The target is the carboxypeptidase regulatory-like domain-containing protein from an Actinomycetes bacterium, possibly one domain of it: MTKLVGRVTVHGGEKVAETAVVELHNSVGDVVDQVQVDADGRYTYHLAPGSWSLNIWDAHGHRGKAEVELAEGDEKSCDIDLKEPEGGH
The starting binder is a nanobody of 124 residues: QVQLVESGGGLVQAGGSLRLSCAASGRTSSIAPMGWFRQAPGKEREFVAAIPRRIDITYYADSVKGRFTISRDNAKNTVYLQMNSLKPEDTAVYYCAALTSAGYYANPDEYDYWGQGTQVTVSS

Folding the sequences together gives this model.
């Protein structure tokens, strides 16, 4: 079993992404889980070893992605700074 | 591949209610959120509501907050849109959509699969 933790921010790390949801995908693209960050912008997943992908968004249209590889017994930190919405709306 | 089938549209008087349904079939394990969009004649398709698959958070356009409720039944791969206190401005073709992989729930250009739409007409 592995542990993946991290913090989600906006504006180059200047602010916590208070409403962010961290969406977990397995290696074949299935949506496995989704969690909302806490008040400090932090999230935690307990995972099997392997390749995982994260899709992150907040209620303001900021978005981020990450890919992580976890070995058995790993505890990894993956901090994500969300970028502005695309498409000039 | 994912297929989406909408039902529940129709004609209703202002102040009335309708409930739309959207059943997904095919490779539904990759669907992240499902959402509802609408398009009135001569207008761009606009976001109405979305619901993620695995978390109890719902998203609404400001114009429908407090009047519309999105819900899901994951066992049936179905989402619903309960539309209450309907106004003539709600008249549109309503589309169900599914976002696979990563993307933003309110952007119609990022949704991979769409239903054929169901007409909702609200008379004054």
């Amino acid at each position: 079993m592995t542990k993946l933790v991290g913090r989600v921010t906006v504006h180059g790390g200047e602010k916590v992404a208070e409403t962010a949801v961290v969406e977990l995908h397995n290696s074949v693209g299935d949506v496995v889980d989704q969690v909302q960050v806490d008040a400090d912008g932090r999230y935690t997943y307990h995972l099997a070893p392997g390749s995982w992908s994260l899709n992150i968004w907040d209620a303001h249209g900021h978005r981020g992605k990450a890919e992580v590889e976890l070995a058995e017994g790993d505890e990894k930190s993956c901090d994500i700074d969300l970028k502005e919405p695309e498409g000039g709306h | 591949q994912v297929q989406l089938v909408e039902s529940g549209g129709g004609l209703v008087q202002a102040g009335g209610s309708l409930r739309l349904s959207c059943a997904a079939s095919g490779r539904t394990s990759s669907i992240a959120p499902m959402g509802w969009f609408r398009q009135a004649p001569g207008k761009e398709r606009e976001f109405v509501a979305a619901i993620p698959r695995r978390i109890d958070i719902t998203y609404y356009a400001d114009s429908v907050k407090g009047r519309f409720t999105i819900s899901r039944d994951n066992a049936k791969n179905t989402v619903y849109l309960q539309m209450n206190s309907l106004k003539p401005e709600d008249t549109a073709v309503y589309y169900c959509a599914a976002l696979t992989s990563a993307g933003y729930y309110a952007n119609p250009d990022e949704y991979d699969y769409w239903g054929q739409g169901t007409q909702v007409t609200v008379s004054s």

Every structure and every outcome below was computed; none was measured. Numbering is sequential along each chain as shown, and residues of the target are labelled as such.

The site is a strand-rich face of the target with a polar loop at one edge. In the starting model, CDR1 of the nanobody met that loop, where Arg27 formed a salt bridge with target Asp30 and Ser29 hydrogen-bonded to the same residue. CDR2 lay along the strand from target Val32 to Gln36, with Tyr59 hydrogen-bonded to target Trp57. CDR3 covered target Asn55, Trp57 and Gly61, and its Glu110 formed a salt bridge with target Arg63.

The first mutant was Ser29Glu/Glu110Met. Ser29 hydrogen-bonded to target Asp30 and packed against it, and its backbone paired with that of target Val31; Glu110 held the salt bridge with target Arg63. The pair was predicted to be deleterious, and the starting design stayed the running best. The mutant could not be placed reliably, so its new contacts are unknown. One likely problem is Glu29, which would bring a negative charge up to the negative target Asp30.

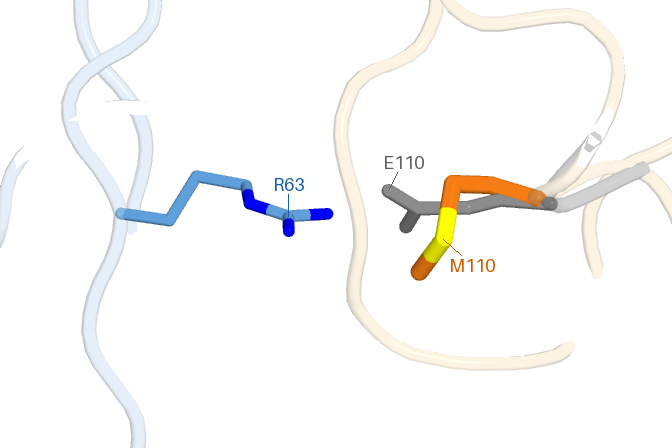
Glu110Met near target Arg63, with the old side chain in gray, the new one in orange and the target's residues in blue; the variant is laid onto the earlier design's pose. Here and below, any dashes link polar atoms that lie close in one sampled model; the discussion ignores those that don't recur across predictions.

Ser101Leu/Tyr104Asp changed two CDR3 residues. Ser101 had no steady contact with the target, while Tyr104 packed against target Gly61. The modelled interaction got weaker, and the edits were dropped. With no reliable pose, the cause is open; Asp is much shorter than Tyr and may have left the surface around target Gly61 less covered.

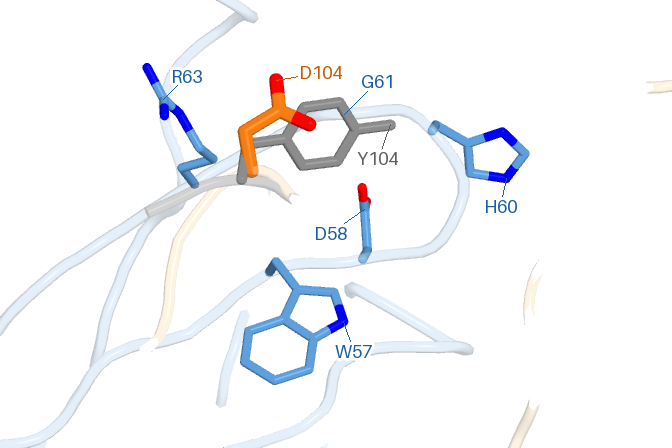
Tyr104Asp near target Trp57, Gly61 and Arg63, laid onto the earlier design's pose.

The next mutant, Pro52Val/Ala102Gly, altered CDR2 and CDR3. Pro52 packed on target Trp57, and Ala102 on target Asn55 and Lys65. Together the edits were predicted to be beneficial, and both were carried into the running best. Oddly, both new residues touched the target only lightly. The gains lay nearby: Pro33 now packed on target Trp57, Ile55 reached target Val21, and the backbone of Ser101 hydrogen-bonded to target Lys65. Smaller contacts at the edited positions may have let the neighbors settle closer, but neither edit was tested alone.

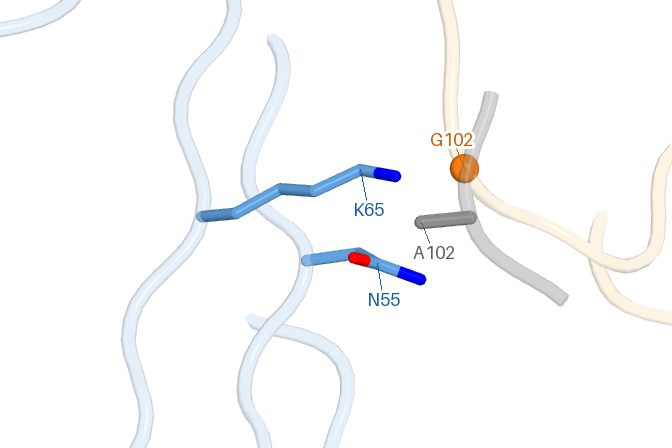
Ala102Gly beside target Asn55 and Lys65.

Ala32Ser/Arg54Leu followed. Ala32 lay loosely near target Glu23, Val31 and Gln34. Arg54 hydrogen-bonded through its side chain to the backbone of target Val31 and Val32, packed along target Val32, Asp33 and Gln34, and paired by its own backbone with target Gln34. The mutant was predicted to be strongly beneficial, and both edits joined the running best. Ser32 gained hydrogen bonds to target Glu23 and Gln34 and packed on target Val31. Leu54 kept the backbone hydrogen bond and the packing on target Asp33 and Gln34, while neighboring Arg53 now hydrogen-bonded to the backbone of target Val31. A small hydroxyl suits the polar pair of target Glu23 and Gln34, which probably contributed, though the shares of the two edits cannot be separated.

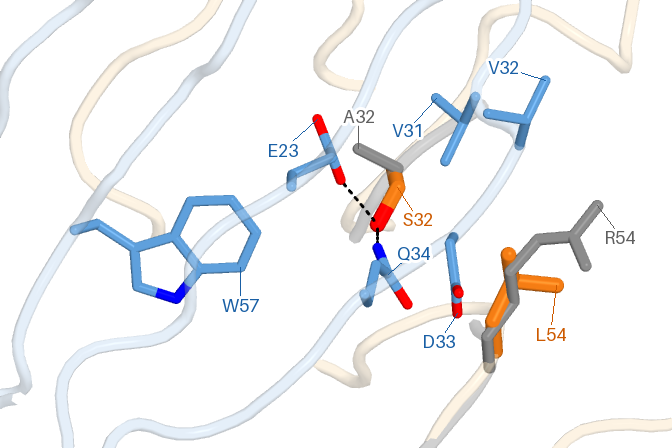
Arg54Leu and Ala32Ser against target Glu23, Val31, Asp33 and Gln34.

Arg53Lys/Tyr59His touched two CDR2 residues with hydrogen bonds: Arg53 to the backbone of target Val31, and Tyr59 to target Trp57. The pair was predicted to be strongly deleterious and was not kept. No reliable pose was obtained. Both replacements are smaller than the originals and may not have held these hydrogen bonds, but the blame cannot be divided.

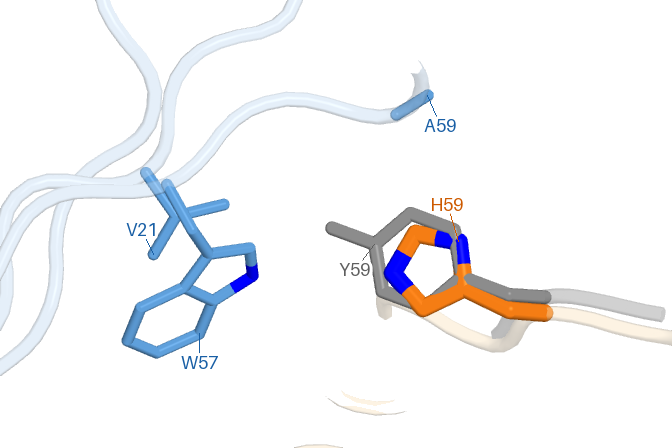
Tyr59His near target Val21, Trp57 and Ala59.

In Ile55Val/Glu110Asn, Ile55 packed on target Gln34 and Val35, and Glu110 formed the salt bridge with target Arg63. The mutant was predicted to be neutral, so the running best did not change. Val55 still packed on target Gln34, but Asn110 made no steady contact. Ser32 lost its packing on target Val31, while Val52 now packed on target Trp57. The small gains and losses seem to have balanced, which suggests that the salt bridge was not essential in this setting.

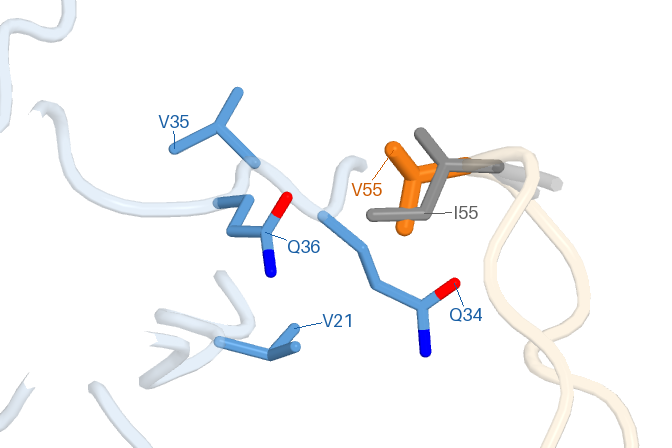
Ile55Val along target Val21, Gln34, Val35 and Gln36.

Tyr104Lys/Glu110Asn combined a new CDR3 edit with one just seen. Tyr104 hydrogen-bonded to the backbone of target Ala59 and Gly61 and packed on target Ala59, His60 and Gly61; Glu110 again paired with target Arg63. The modelled interaction got weaker, and neither edit was retained. Lys104 lay against target Arg63, and Asn110 had no steady contact. Two positive charges were thus close together, with the negative charge of Glu110 gone, a probable source of repulsion.

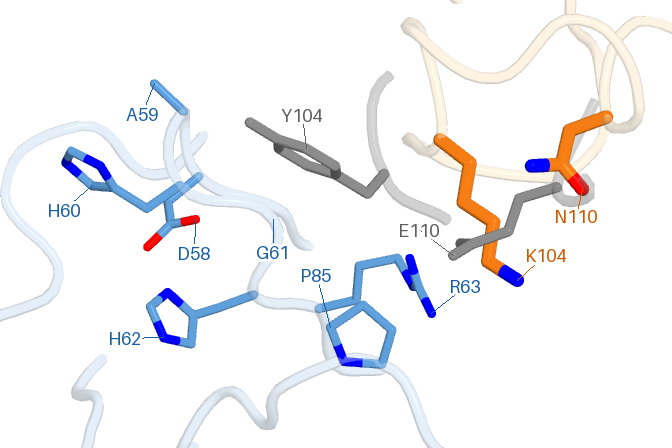
Tyr104Lys and Glu110Asn around target Gly61, Arg63 and Pro85.

With Ser29Asn/Ile55Val, the edits fell in CDR1 and CDR2. Ser29 hydrogen-bonded to and packed on target Asp30, besides pairing by backbone with target Val31; Ile55 packed on target Gln34 and Val35. This mutant was predicted to be deleterious, and the running best stood. Asn29 kept only the backbone pairing, and Val55 only the packing on target Gln34. Lost contact with target Asp30 is a plausible reason, given that Ile55Val had been part of a neutral mutant, but this remains tentative.

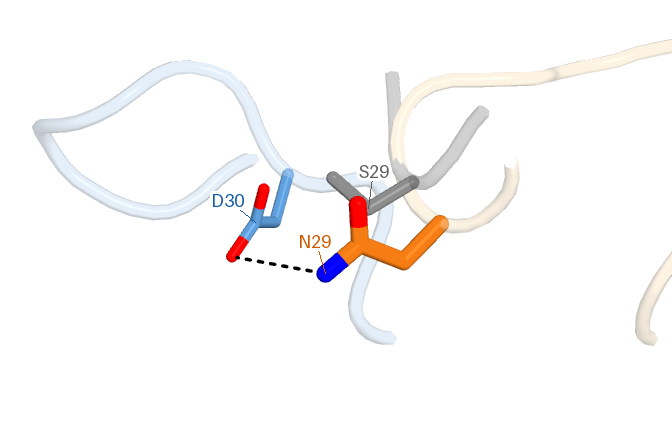
Ser29Asn beside target Asp30.

Pro33Ile/Val52Arg/Arg53Trp/Gly102Ala was a broader change. Pro33 packed on target Trp57, Val52 packed on target Gln34, Arg53 hydrogen-bonded to the backbone of target Val31, and Gly102 lay loosely near target Asn55 and Lys65. The set was predicted to be strongly deleterious, and none of it was carried forward. Ile33 still packed on target Trp57, Arg52 spread over target Val21, Gln34 and Trp57, and Ala102 packed on target Asn55. Trp53, however, made only slight contact with target Gln34, and the hydrogen bond from Tyr59 to target Trp57 disappeared. Trp cannot replace the charged, hydrogen-bonding end of Arg, a likely part of the loss.

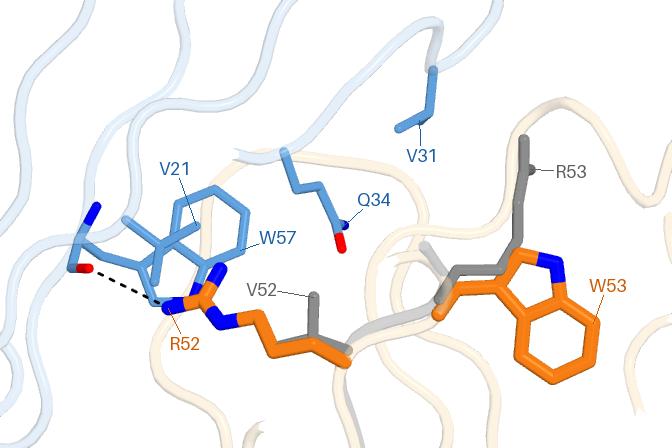
Val52Arg and Arg53Trp near target Val21, Val31, Gln34 and Trp57.

Ser32Ala/Glu110Asp came next. Ser32 hydrogen-bonded to target Glu23 and Gln34 and packed on target Val31, and Glu110 held target Arg63. The modelled interaction got much weaker, so the running best was unchanged. Asp110 preserved the salt bridge, whereas Ala32 was left with only loose contact. Losing the hydroxyl beside two polar target residues is the likelier cause, although Asp110 was not tested alone.

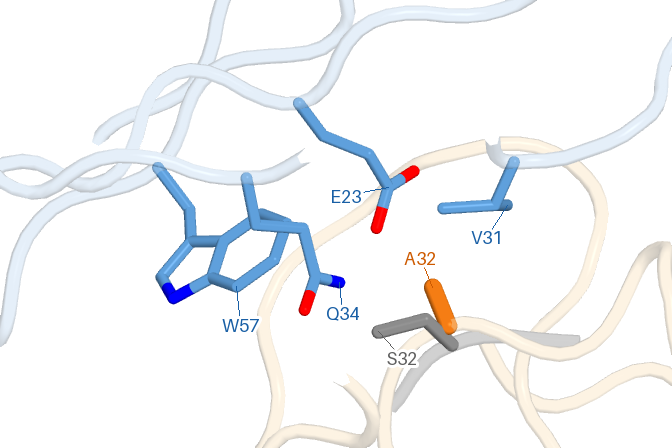
Ser32Ala near target Glu23, Val31 and Gln34.

Ser32Val/Val52Gln/Leu54Tyr/Ile55Arg replaced much of the contact with the central strand. Ser32 hydrogen-bonded to target Glu23 and Gln34; Val52 packed on target Gln34; Leu54 packed on target Asp33 and Gln34 and paired by backbone with the latter; Ile55 packed on target Gln34 and Val35. Together the edits were predicted to be strongly deleterious and were discarded. The pose was unreliable, so no contact can be blamed, though Val32 cannot make the hydrogen bonds of Ser32.

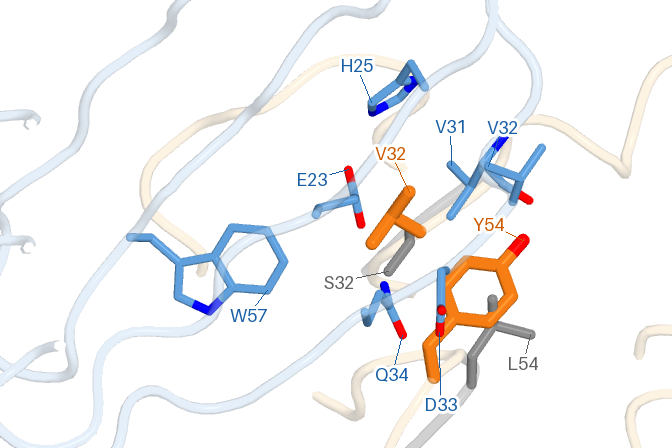
Ser32Val and Leu54Tyr over target Glu23, Val31, Asp33 and Gln34, laid onto the earlier design's pose.

Ser29Asn/Pro33Leu/Ser101Ala/Tyr104Lys brought back two earlier edits in new company. Ser29 held target Asp30 and the backbone of target Val31, Pro33 packed on target Trp57, the backbone of Ser101 hydrogen-bonded to target Lys65, and Tyr104 lay over target Ala59, His60 and Gly61. The combination was predicted to be beneficial, and all four edits entered the running best. Asn29 kept its packing on target Asp30 and its backbone pairing, Leu33 stayed on target Trp57, and Ala101 made slight contact. Lys104 now packed on target Pro85 instead of target Arg63, while Glu110 was still present. That retained negative charge may explain why Lys104 was tolerated here, but no single edit can be credited.

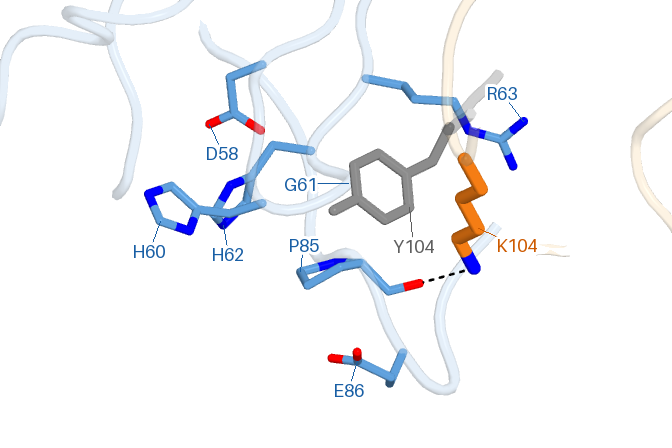
Tyr104Lys near target Gly61, Arg63, Pro85 and Glu86.

Ile31Phe/Leu33Ile/Gly102Lys/Glu110Arg was built on that design. Ile31 lay loosely near target Val31, Leu33 packed on target Trp57, the backbone of Gly102 hydrogen-bonded to target Asn55, and Glu110 formed the salt bridge with target Arg63. The mutant was predicted to be strongly deleterious, and its edits were dropped. Phe31 and Ile33 kept contacts like the old ones. The backbone hydrogen bond of residue 102 shifted to target Arg63, and Arg110 sat close to that same residue while packing on target His89. Replacing an attraction with a clash of like charges is the clearest likely fault.

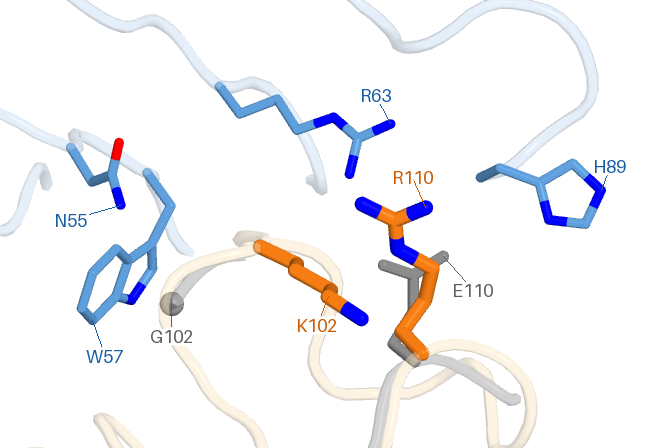
Glu110Arg and Gly102Lys near target Asn55, Arg63 and His89.

Ser30Asn/Leu54Val made smaller changes. Ser30 had slight contact with target Gly29 and Val31, and Leu54 packed on target Asp33 and Gln34 with a backbone hydrogen bond to target Gln34. The outcome was predicted to be deleterious, and the running best remained. Asn30 still made only slight contact. Val54 kept the backbone hydrogen bond and the packing on target Gln34 but lost target Asp33, as its shorter side chain might suggest.

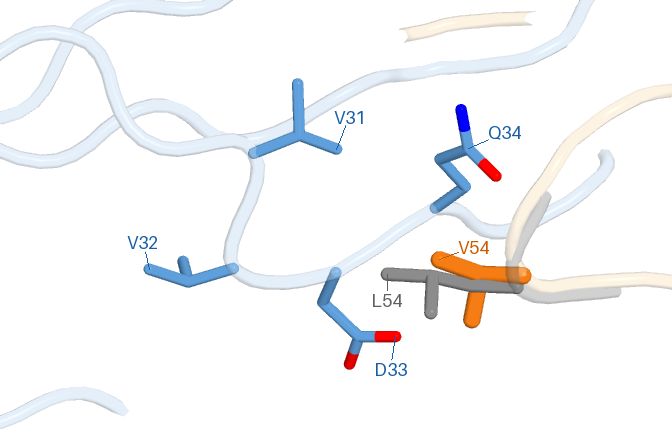
Leu54Val against target Val31, Val32, Asp33 and Gln34.

Ile31Tyr/Ser32Tyr placed two aromatic residues side by side in CDR1. Ile31 had only loose contact with target Val31; Ser32 hydrogen-bonded to target Glu23 by its side chain and to target Gln34 by its backbone. The modelled interaction got much weaker, and neither edit was kept. No reliable pose emerged. Tyr is far bulkier than Ser and may not fit at position 32.

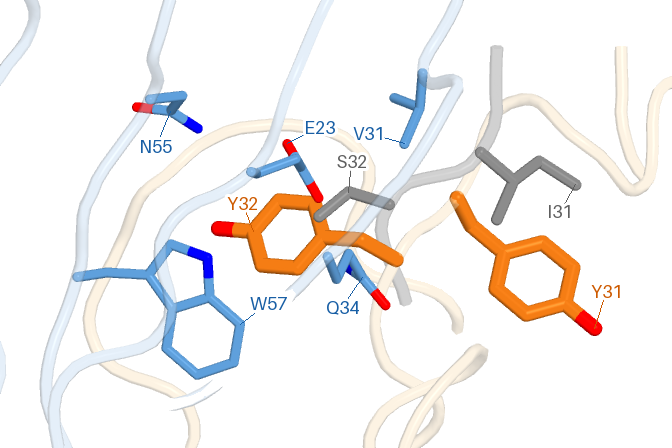
Ser32Tyr and Ile31Tyr near target Glu23, Val31 and Gln34.

Asn29His/Ser32Asn/Ala101His/Gly103Tyr spread larger side chains over CDR1 and CDR3. Asn29 packed on target Asp30 and paired by backbone with target Val31, Ser32 held target Glu23 and Gln34, Ala101 lightly touched target Glu23 and Asn55, and Gly103 did the same with target Trp57 and Arg63. The set was predicted to be strongly deleterious and was not adopted. Again the pose was unreliable; crowding is a reasonable guess, since every replacement was larger.

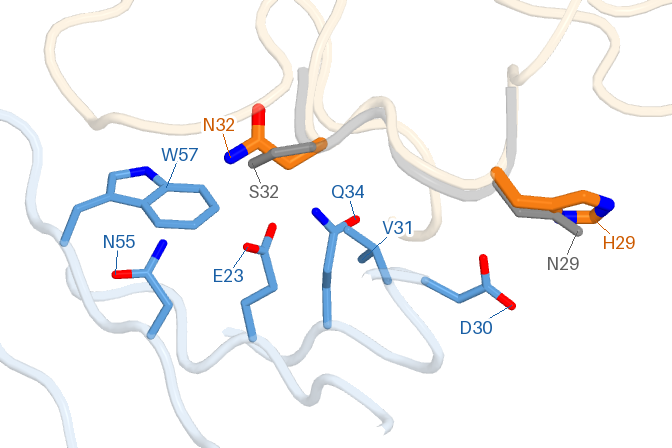
Ser32Asn and Asn29His near target Glu23, Asp30, Val31 and Gln34.

The overall best was therefore the Ser29Asn/Pro33Leu/Ser101Ala/Tyr104Lys mutant, which also carried Pro52Val, Ala102Gly, Ala32Ser and Arg54Leu. It was predicted to be far better than the start: QVQLVESGGGLVQAGGSLRLSCAASGRTNSISLMGWFRQAPGKEREFVAAIVRLIDITYYADSVKGRFTISRDNAKNTVYLQMNSLKPEDTAVYYCAALTAGGKYANPDEYDYWGQGTQVTVSS

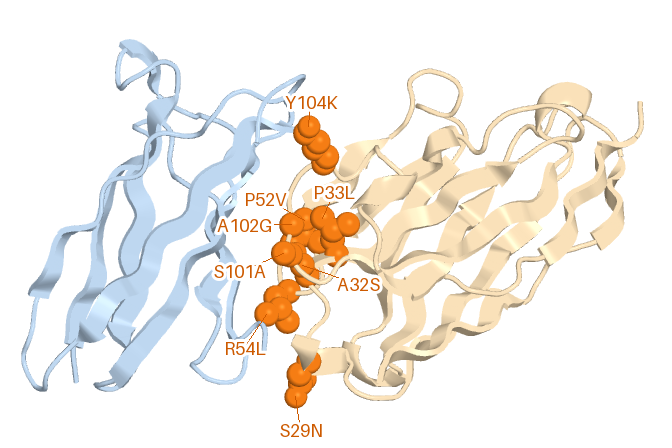
The whole final complex, with the target in pale blue, the binder in pale orange and the side chains that differ from the start as orange spheres.

For this target, the predictions favored a small hydroxyl at position 32, facing target Glu23 and Gln34. Ala, Val, Tyr and Asn there all appeared in strongly deleterious mutants, though always with other edits. Position 54 favored Leu, which packs on target Asp33 and Gln34; Val, and Tyr in a larger set, fared worse. Arg53 and Tyr59 are best kept for their hydrogen bonds to the backbone of target Val31 and to target Trp57, although neither was isolated. Position 33 needs a nonpolar side chain on target Trp57, and position 55 a branched nonpolar one along target Gln34, where Val was roughly as good as Ile.

Near target Arg63, a negative charge at position 110 is the safer choice. Asn was tolerated once, but Arg there belonged to a strongly deleterious set. Lys104 looked acceptable only with Glu110 present. At position 29, near target Asp30, Ser and Asn both remain possible, while Glu is best avoided. Bulky additions to CDR1 and to the small residues of CDR3 also carried a predicted risk.